How does a small protein grip a site that combines exposed strand edges, a hydrophobic patch and a helix bearing both kinds of charge? Dynein light chain poses this problem: its backbone offers hydrogen bonds, while its side chains offer nonpolar surface right beside groups that prefer water. All structures and binding effects described here come from computation, not from experiment.

Target sequence: MSKPPSKQHSSAISQPTISQFPQQLETTRQLHRMSERKAVIKNADMSEDMQQDAVDCSTQALEKFNVEKDIAAYIKKEFDKKYNPTWHCIVGRNFGSYVTHETKHFIYFYLGQVAILLFKSG

Starting binder: MKKYEIIIRKKSNGKELARLIVGADDDDFDKPIKKISVGGDYIRIEFDEDDISIATDDADITIREL

The predicted pose of the binder on its target:
Amino acid sequence: MSKPPSKQHSSAISQPTISQFPQQLETTRQLHRMSERKAVIKNADMSEDMQQDAVDCSTQALEKFNVEKDIAAYIKKEFDKKYNPTWHCIVGRNFGSYVTHETKHFIYFYLGQVAILLFKSG
Amino acid sequence: MKKYEIIIRKKSNGKELARLIVGADDDDFDKPIKKISVGGDYIRIEFDEDDISIATDDADITIREL
């Protein structure tokens, strides 16, 4: 199951199994074998440089930690340091989000099959 | 039904920060919450094989089963 879609900050993709194309499976036939985690930005209100930082920081977190709690904490703390408090980070699977309050500092993306919501408030 | 809505709010003023729908894209999602852990700067909601972790400073959550 590997497809991060648009309306779908929640539909990710059902289910591999049987067959989902195109992007849904993200036809990742070959991708799956040689791949590595791809970042798919589902929604962002954030500068391009900051978006890249979010992806990079999250990649580092996933390399360093195996538990979502530690991953989320790492990302939030790094963004608080670099871009000032207060950031909030949610990491997990199988969630969609409705962020009805916009901020100029918001990104929702997948890194592999992990969904990451990162935003500043306050 | 075992889908959940999680509302994350800032404690100091009650402002909704985010709203999550767990299980929204998985009709087979039927995972009860196994554990909720709350620390000083995080909230972790554990399901059987997955969890959702929220790193924040001044927030709490409301969970509602859908």

The binder has 66 residues, so any higher number belongs to the target, and substitutions are always in the binder. Binder strand 2 pairs with the target backbone at Gly96 and Tyr98, and strand 5 pairs with Cys89 and Val91, beside the helix carrying Glu68, Lys69 and Lys76. Each candidate is made from, and compared with, the template, meaning the best design so far.

## Candidate 1

What follows from D25P in a loop and I52L in strand 5?

Result: Predicted affinity falls. Position 25 has no steady contact either way. Leu52 keeps isoleucine's contact with target Phe95 and adds Ile90, but binder Leu20 leaves Phe95 and Gly23 loses its backbone hydrogen bond to Asn94. The different branching may unsettle neighboring packing, though the proline could also contribute.

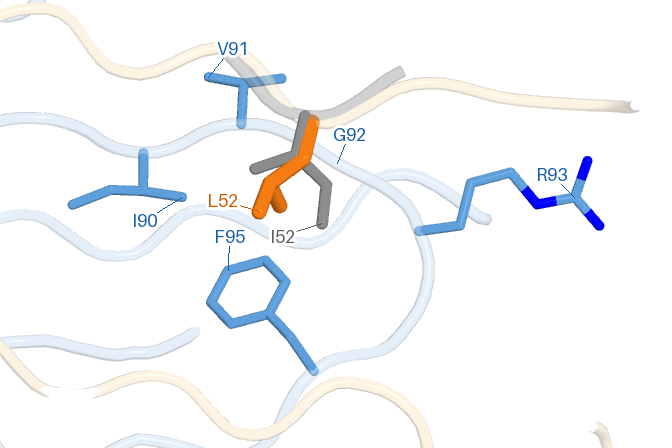
I52L with target Ile90, Val91, Gly92, Arg93 and Phe95, showing the old side chain in gray, the new in orange and the target's residues in blue. Throughout, dashed lines are the polar contacts of just the one model drawn; some don't hold up in repeat predictions, and the text doesn't count them.

## Candidate 2

What about the smaller I52V, with the loop charge reversal E16K?

Result: This pair ranks lower. Position 16 still only grazes target Thr100. Val52 loses Phe95, as does binder Leu20, and although Val22 picks up that ring, Ile8 leaves Ile90 and the Gly23 hydrogen bond disappears. Valine may be too short to fill isoleucine's place.

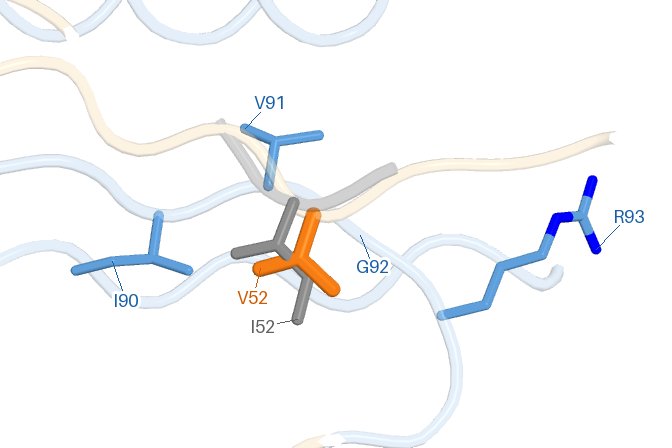
I52V near target Ile90, Val91, Gly92 and Arg93, with the old binder overlaid on the new pose.

## Candidate 3

How do R44L in strand 4 and I54S in strand 5 fare?

Result: They are predicted to be very damaging. Leu44 gives up only a glancing contact with target Val67. Ser54 still meets Ile90, but offers it a small polar group instead of a branched hydrocarbon, a plausible source of the loss. Binder Thr56 also loses its hydrogen bond to His88.

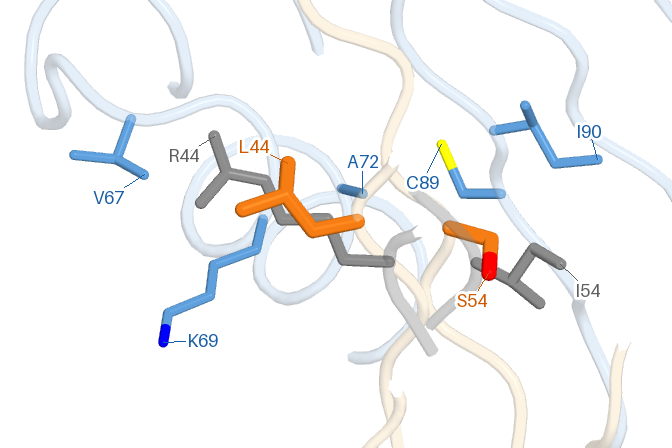
I54S and R44L with target Val67, Lys69, Ala72, Cys89 and Ile90.

## Candidate 4

Do the loop substitutions K15E and D25N make a difference?

Result: Predicted affinity is about unchanged, and the template stays. Glu15 loses lysine's faint contact with target Ser121, while Asn25 newly brushes Phe95 and Tyr110. Such marginal contacts seem to count for little.

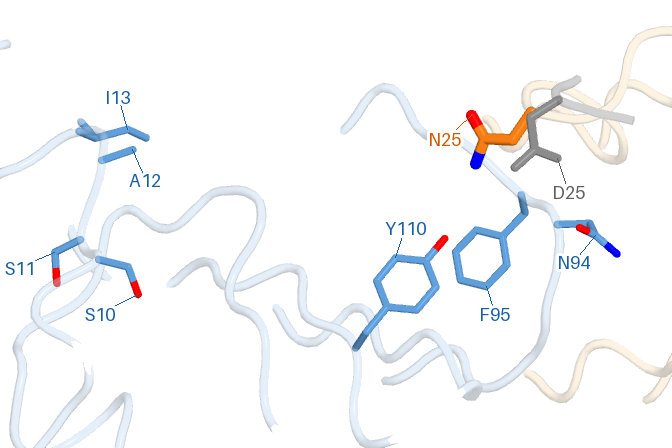
D25N with target Ser10 to Ile13, Asn94, Phe95 and Tyr110.

## Candidate 5

What happens with K11T in a loop and D51E in strand 5?

Result: The pair is predicted to be tolerated, without gain. Neither residue at position 11 holds the target. Glu51, one methylene longer than aspartate, still lies against target Glu68, so two negative charges remain close.

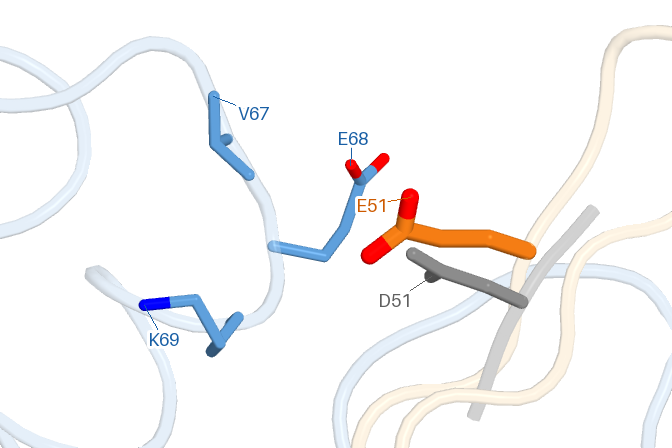
D51E beside target Val67, Glu68 and Lys69.

## Candidate 6

And if S53A removes a hydroxyl from strand 5, alongside D25E?

Result: The candidate ranks about level. Ala53 loses serine's hydrogen bond to the backbone of target Lys69, but keeps the packing against Glu68 and Lys69 and the backbone pairing with Val91. Glu25 makes no steady contact. The hydroxyl appears dispensable.

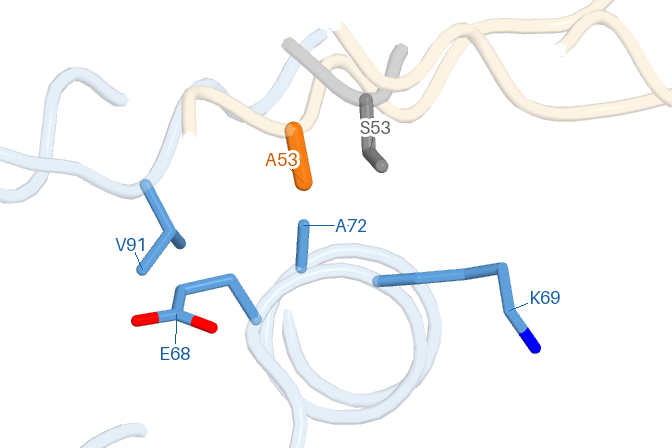
S53A with target Glu68, Lys69, Ala72 and Val91.

## Candidate 7

What do the branched hydrophobic residues of D25I and S53V do?

Result: The predicted effect is neutral. Val53 keeps the same contacts as alanine, and Ile25 now rests on target Asn94, while binder Asp51 and Asp57 lose some packing. Position 53 probably works mainly through its backbone, which all three residues supply.

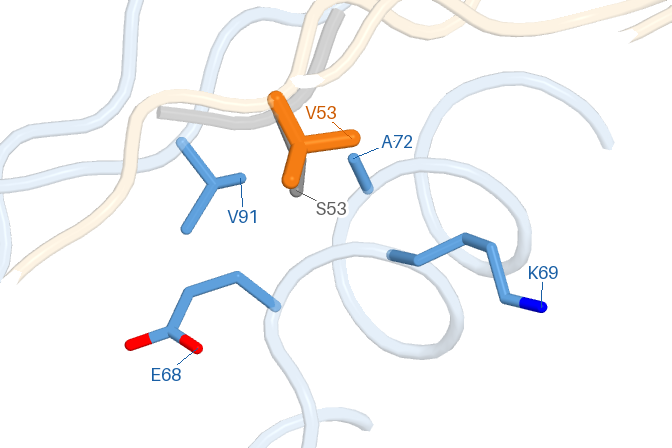
S53V with target Glu68, Lys69, Ala72 and Val91.

## Candidate 8

Where does L20G in strand 2, with D50E in a loop, leave the design?

Result: Predicted affinity falls steeply. In the template, Leu20 lies against target Phe95 and Ser97, and Asp50 hydrogen-bonds to Asn94. The candidate cannot be placed reliably, so its contacts are unknown. Glycine removes hydrophobic surface and makes a strand more flexible, a likely explanation, although D50E is not tested separately.

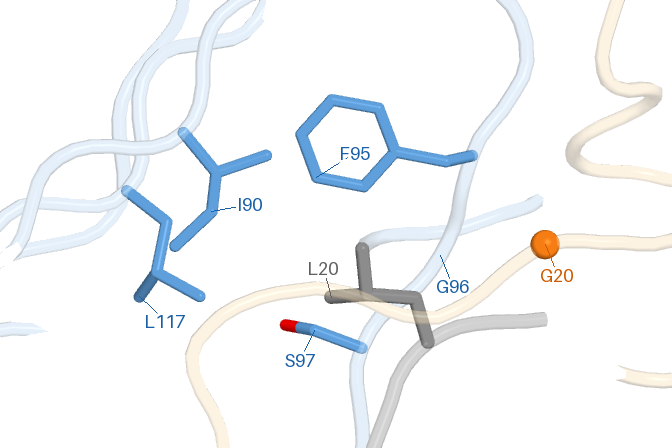
L20G overlaid on the earlier design's pose, with target Ile90, Phe95, Gly96, Ser97 and Leu117.

## Candidate 9

What comes of E16D in a loop and Y42F in strand 4?

Result: Predicted affinity holds steady. Phe42 lies against target Lys69 as tyrosine does, suggesting that the ring suffices without its hydroxyl. Asp16, like glutamate, just skims Thr100.

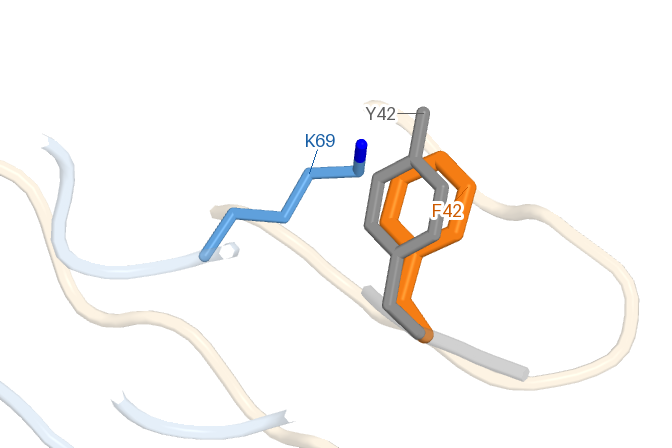
Y42F beside target Lys69.

## Candidate 10

How does D51E behave with R44Y in strand 4?

Result: The pair ranks alongside the template. Tyr44 trades arginine's slight contact with target Val67 for packing against Lys69, which binder Tyr42 loses, so one ring may simply replace another. Glu51 adds a hydrogen bond to the Glu68 backbone but stays near its charge.

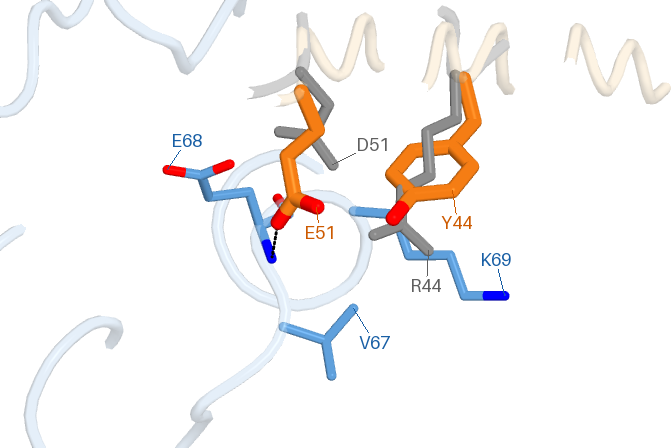
D51E and R44Y with target Val67, Glu68 and Lys69.

## Candidate 11

What should we expect from I8A in strand 1 and V22E in strand 2?

Result: The predicted effect is strongly negative. Ala8 no longer reaches target Ile90, and Glu22 brings a charge to where valine brushes Asn94 and Phe95. Binder Ile52 also loses Phe95, and a new salt bridge from Asp50 to Arg93 does not compensate. Either substitution could disrupt the hydrophobic cluster.

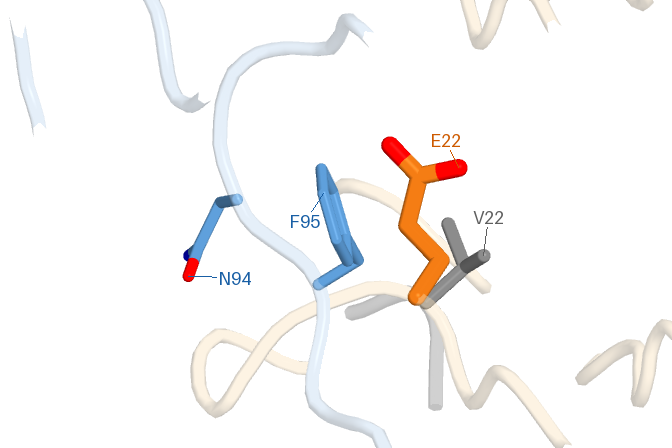
V22E near target Asn94 and Phe95.

## Candidate 12

Suppose strand 5 shrinks at one position and grows at another, through I52V and A55L?

Result: This is expected to reduce affinity greatly. Val52 touches target Gly92 and here retains Phe95. Ala55 sits against Ala72 and Lys76, whereas leucine meets Lys69, Ala72 and Ala73. Backbone pairing with Cys89 survives, but the salt bridge from binder Asp57 to Lys76 goes. Leucine may crowd the helix, adding to any cost of I52V.

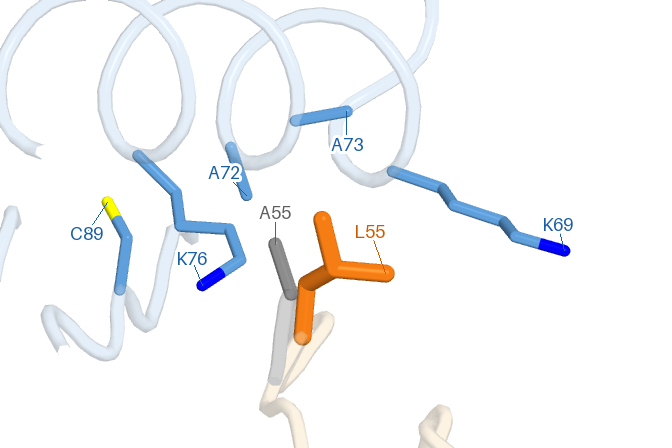
A55L with target Lys69, Ala72, Ala73, Lys76 and Cys89.

## Candidate 13

What if R44Y comes with the loop substitution A24S?

Result: The ranking hardly moves. The light contacts of Ala24 with target Asn94 and of Arg44 with Val67 vanish, and neither replacement engages steadily. Other contacts, including the Gly23 hydrogen bond, go too, so a lost contact need not mean a lower rank.

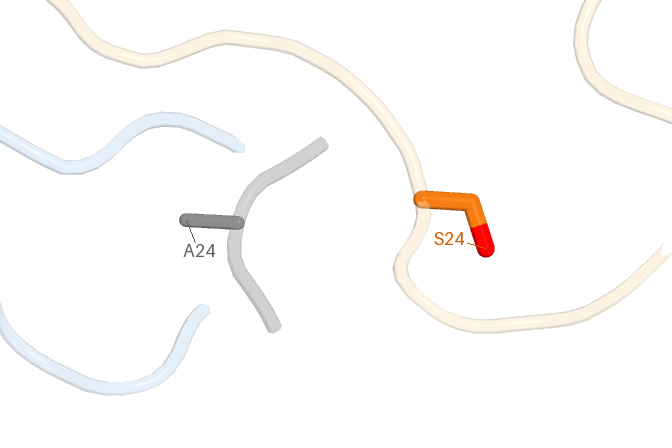
A24S, with the old binder overlaid on the new pose and no target residue near enough to draw.

## Candidate 14

How does the design respond to two glutamates, D25E and I54E?

Result: It ranks far lower, and no reliable bound arrangement emerges. D25E, at a position without steady contacts, is tolerated in candidate 6, which points to I54E. Ile54 lies against target Ile90, where burying a carboxylate would probably be costly. This agrees with the serine in candidate 3.

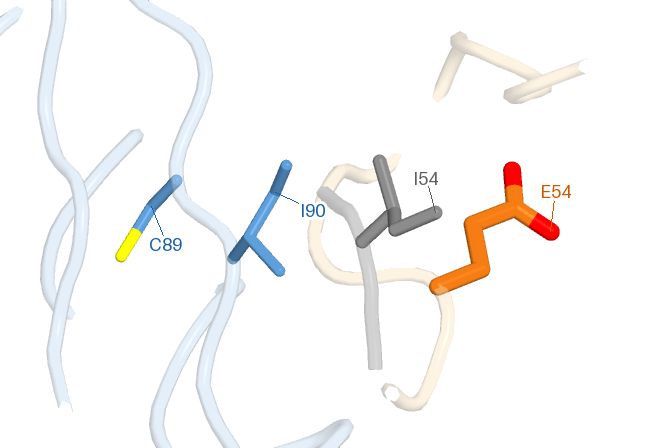
I54E with target Cys89 and Ile90.

## Candidate 15

What does A18V in strand 2 do together with D51E?

Result: Predicted affinity rises, and both substitutions enter the template. Val18 keeps alanine's contact with target Phe119 and adds Val99. Glu51, still near Glu68, hydrogen-bonds to the Lys69 backbone, and binder Arg44 settles against Lys69, although some packing is lost, including Leu17 on Phe119. Because D51E is neutral in two other pairings, valine is the likelier contributor, perhaps by adding nonpolar surface and favoring a strand.

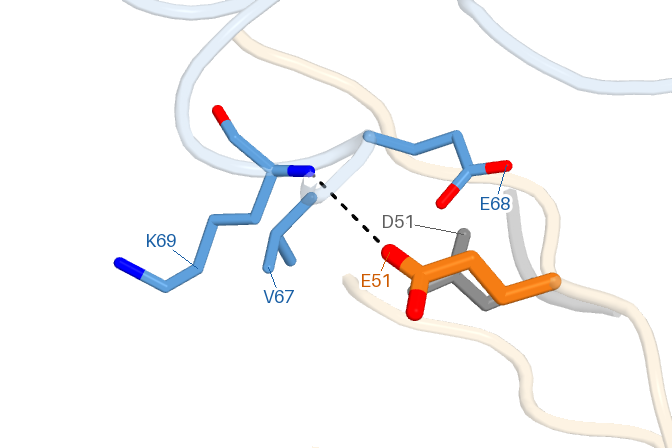
D51E with target Val67, Glu68 and Lys69.

## Candidate 16

Does exchanging isomers matter, with I6L in strand 1 and L17I in strand 2?

Result: The exchange is expected to enhance affinity, and both substitutions are carried forward. Ile17 keeps leucine's contact with target His88 and regains Phe119, while binder Leu20 now also reaches Ile90. Position 6 has no steady target contact before or after, but could act through the binder's fold, so the credit cannot be divided.

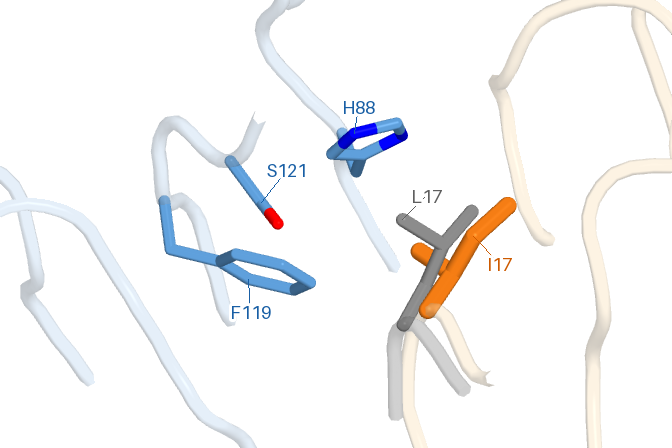
L17I with target His88, Phe119 and Ser121.

## Candidate 17

On this template, what do the loop substitutions D27P and E49D bring?

Result: They are predicted to be tolerated, with no advantage, and are not kept. Neither position engages the target before or after, and the loops apparently accommodate both a rigid proline and a shorter acid.

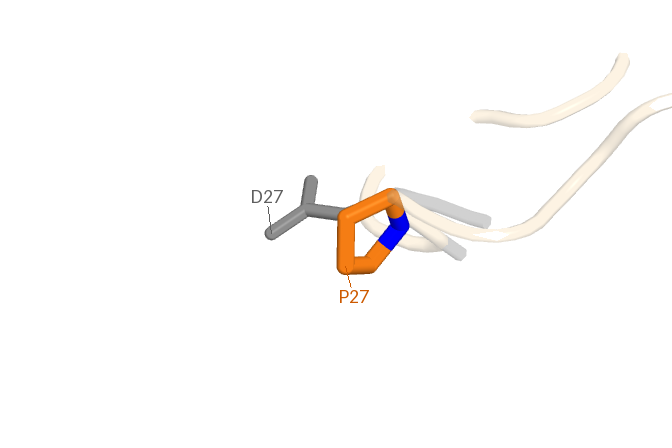
D27P, with the old binder overlaid on the new pose and no target residue within drawing range.

## Candidate 18

And if E49D is paired with another loop substitution, K11S?

Result: The predicted effect is negative. Neither position has a steady target contact in either design. Binder Ile21 loses its packing against Tyr98, but the contacts do not reveal why.

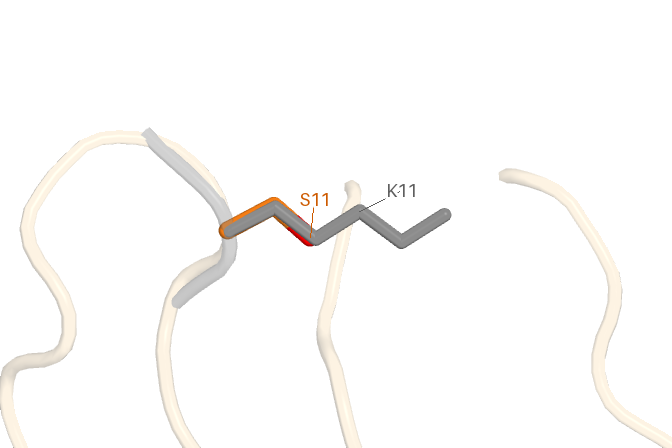
K11S, with the old binder superimposed on the new pose and no target residue close enough to show.

## Candidate 19

What about K11S with S37E in strand 3?

Result: The candidate ranks lower. Neither position engages the target before or after, yet binder Arg44 and Glu51 lose their contacts with Lys69, while Asp50 gains a salt bridge to Arg93. K11S is shared with candidate 18 and may act indirectly, but K11T is tolerated earlier, so lost charge alone is an unlikely explanation.

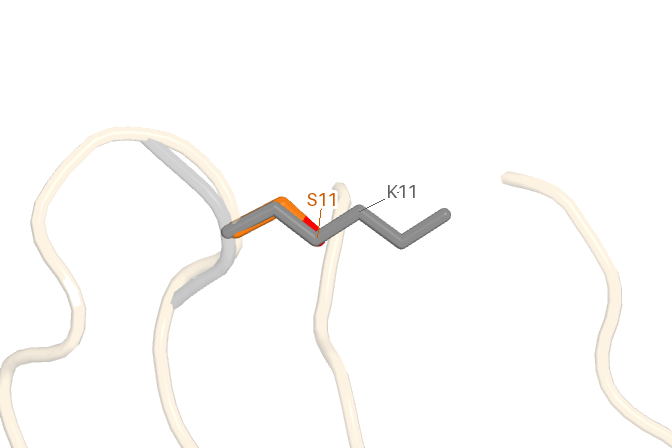
K11S in this candidate's pose, with the old binder overlaid and no target residue near enough to draw.

## What the target asks of a binder

The best design is candidate 16, which carries I6L, L17I, A18V and D51E. It ranks far above the start, and its interface is predicted with confidence.

Final binder: MKKYELIIRKKSNGKEIVRLIVGADDDDFDKPIKKISVGGDYIRIEFDEDEISIATDDADITIREL

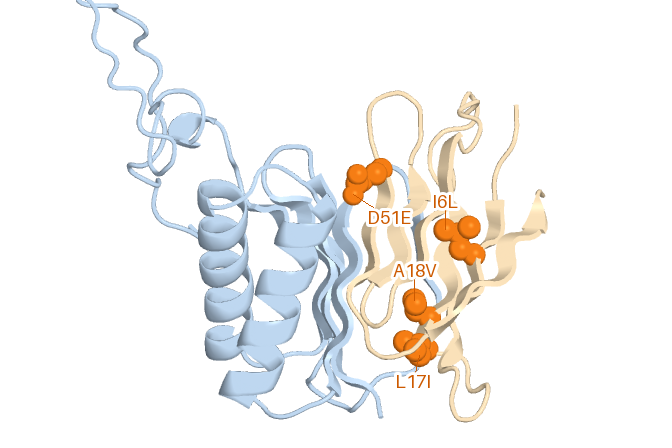
The final complex, with the target in pale blue, the binder in pale orange and side chains that differ from the start as orange spheres.

The predictions favor two binder strands paired with the target backbone: Arg19 and Ile21 with Tyr98 and Gly96, and Ser53 and Ala55 with Val91 and Cys89. Along these strands they favor well-fitted hydrophobic side chains, with Ile17 and Val18 covering target His88, Val99 and Phe119, and Leu20, Ile52 and Ile54 covering Ile90 and Phe95. Shape seems to matter, since candidates with leucine or valine at position 52 all rank lower.

Beside the target helix, the predictions favor a small Ala55, with Asp57 in reach of Lys76. They accept serine, alanine or valine at binder position 53, tyrosine or phenylalanine at 42, and either acid at 51.

Because substitutions come in pairs, the warnings are inferences. The predictions argue against polar or charged residues at binder position 54, glycine at 20, bulk at 55, and trimming Ile8 while charging position 22. They also disfavor serine at 11, a reminder that a residue may matter without touching the target.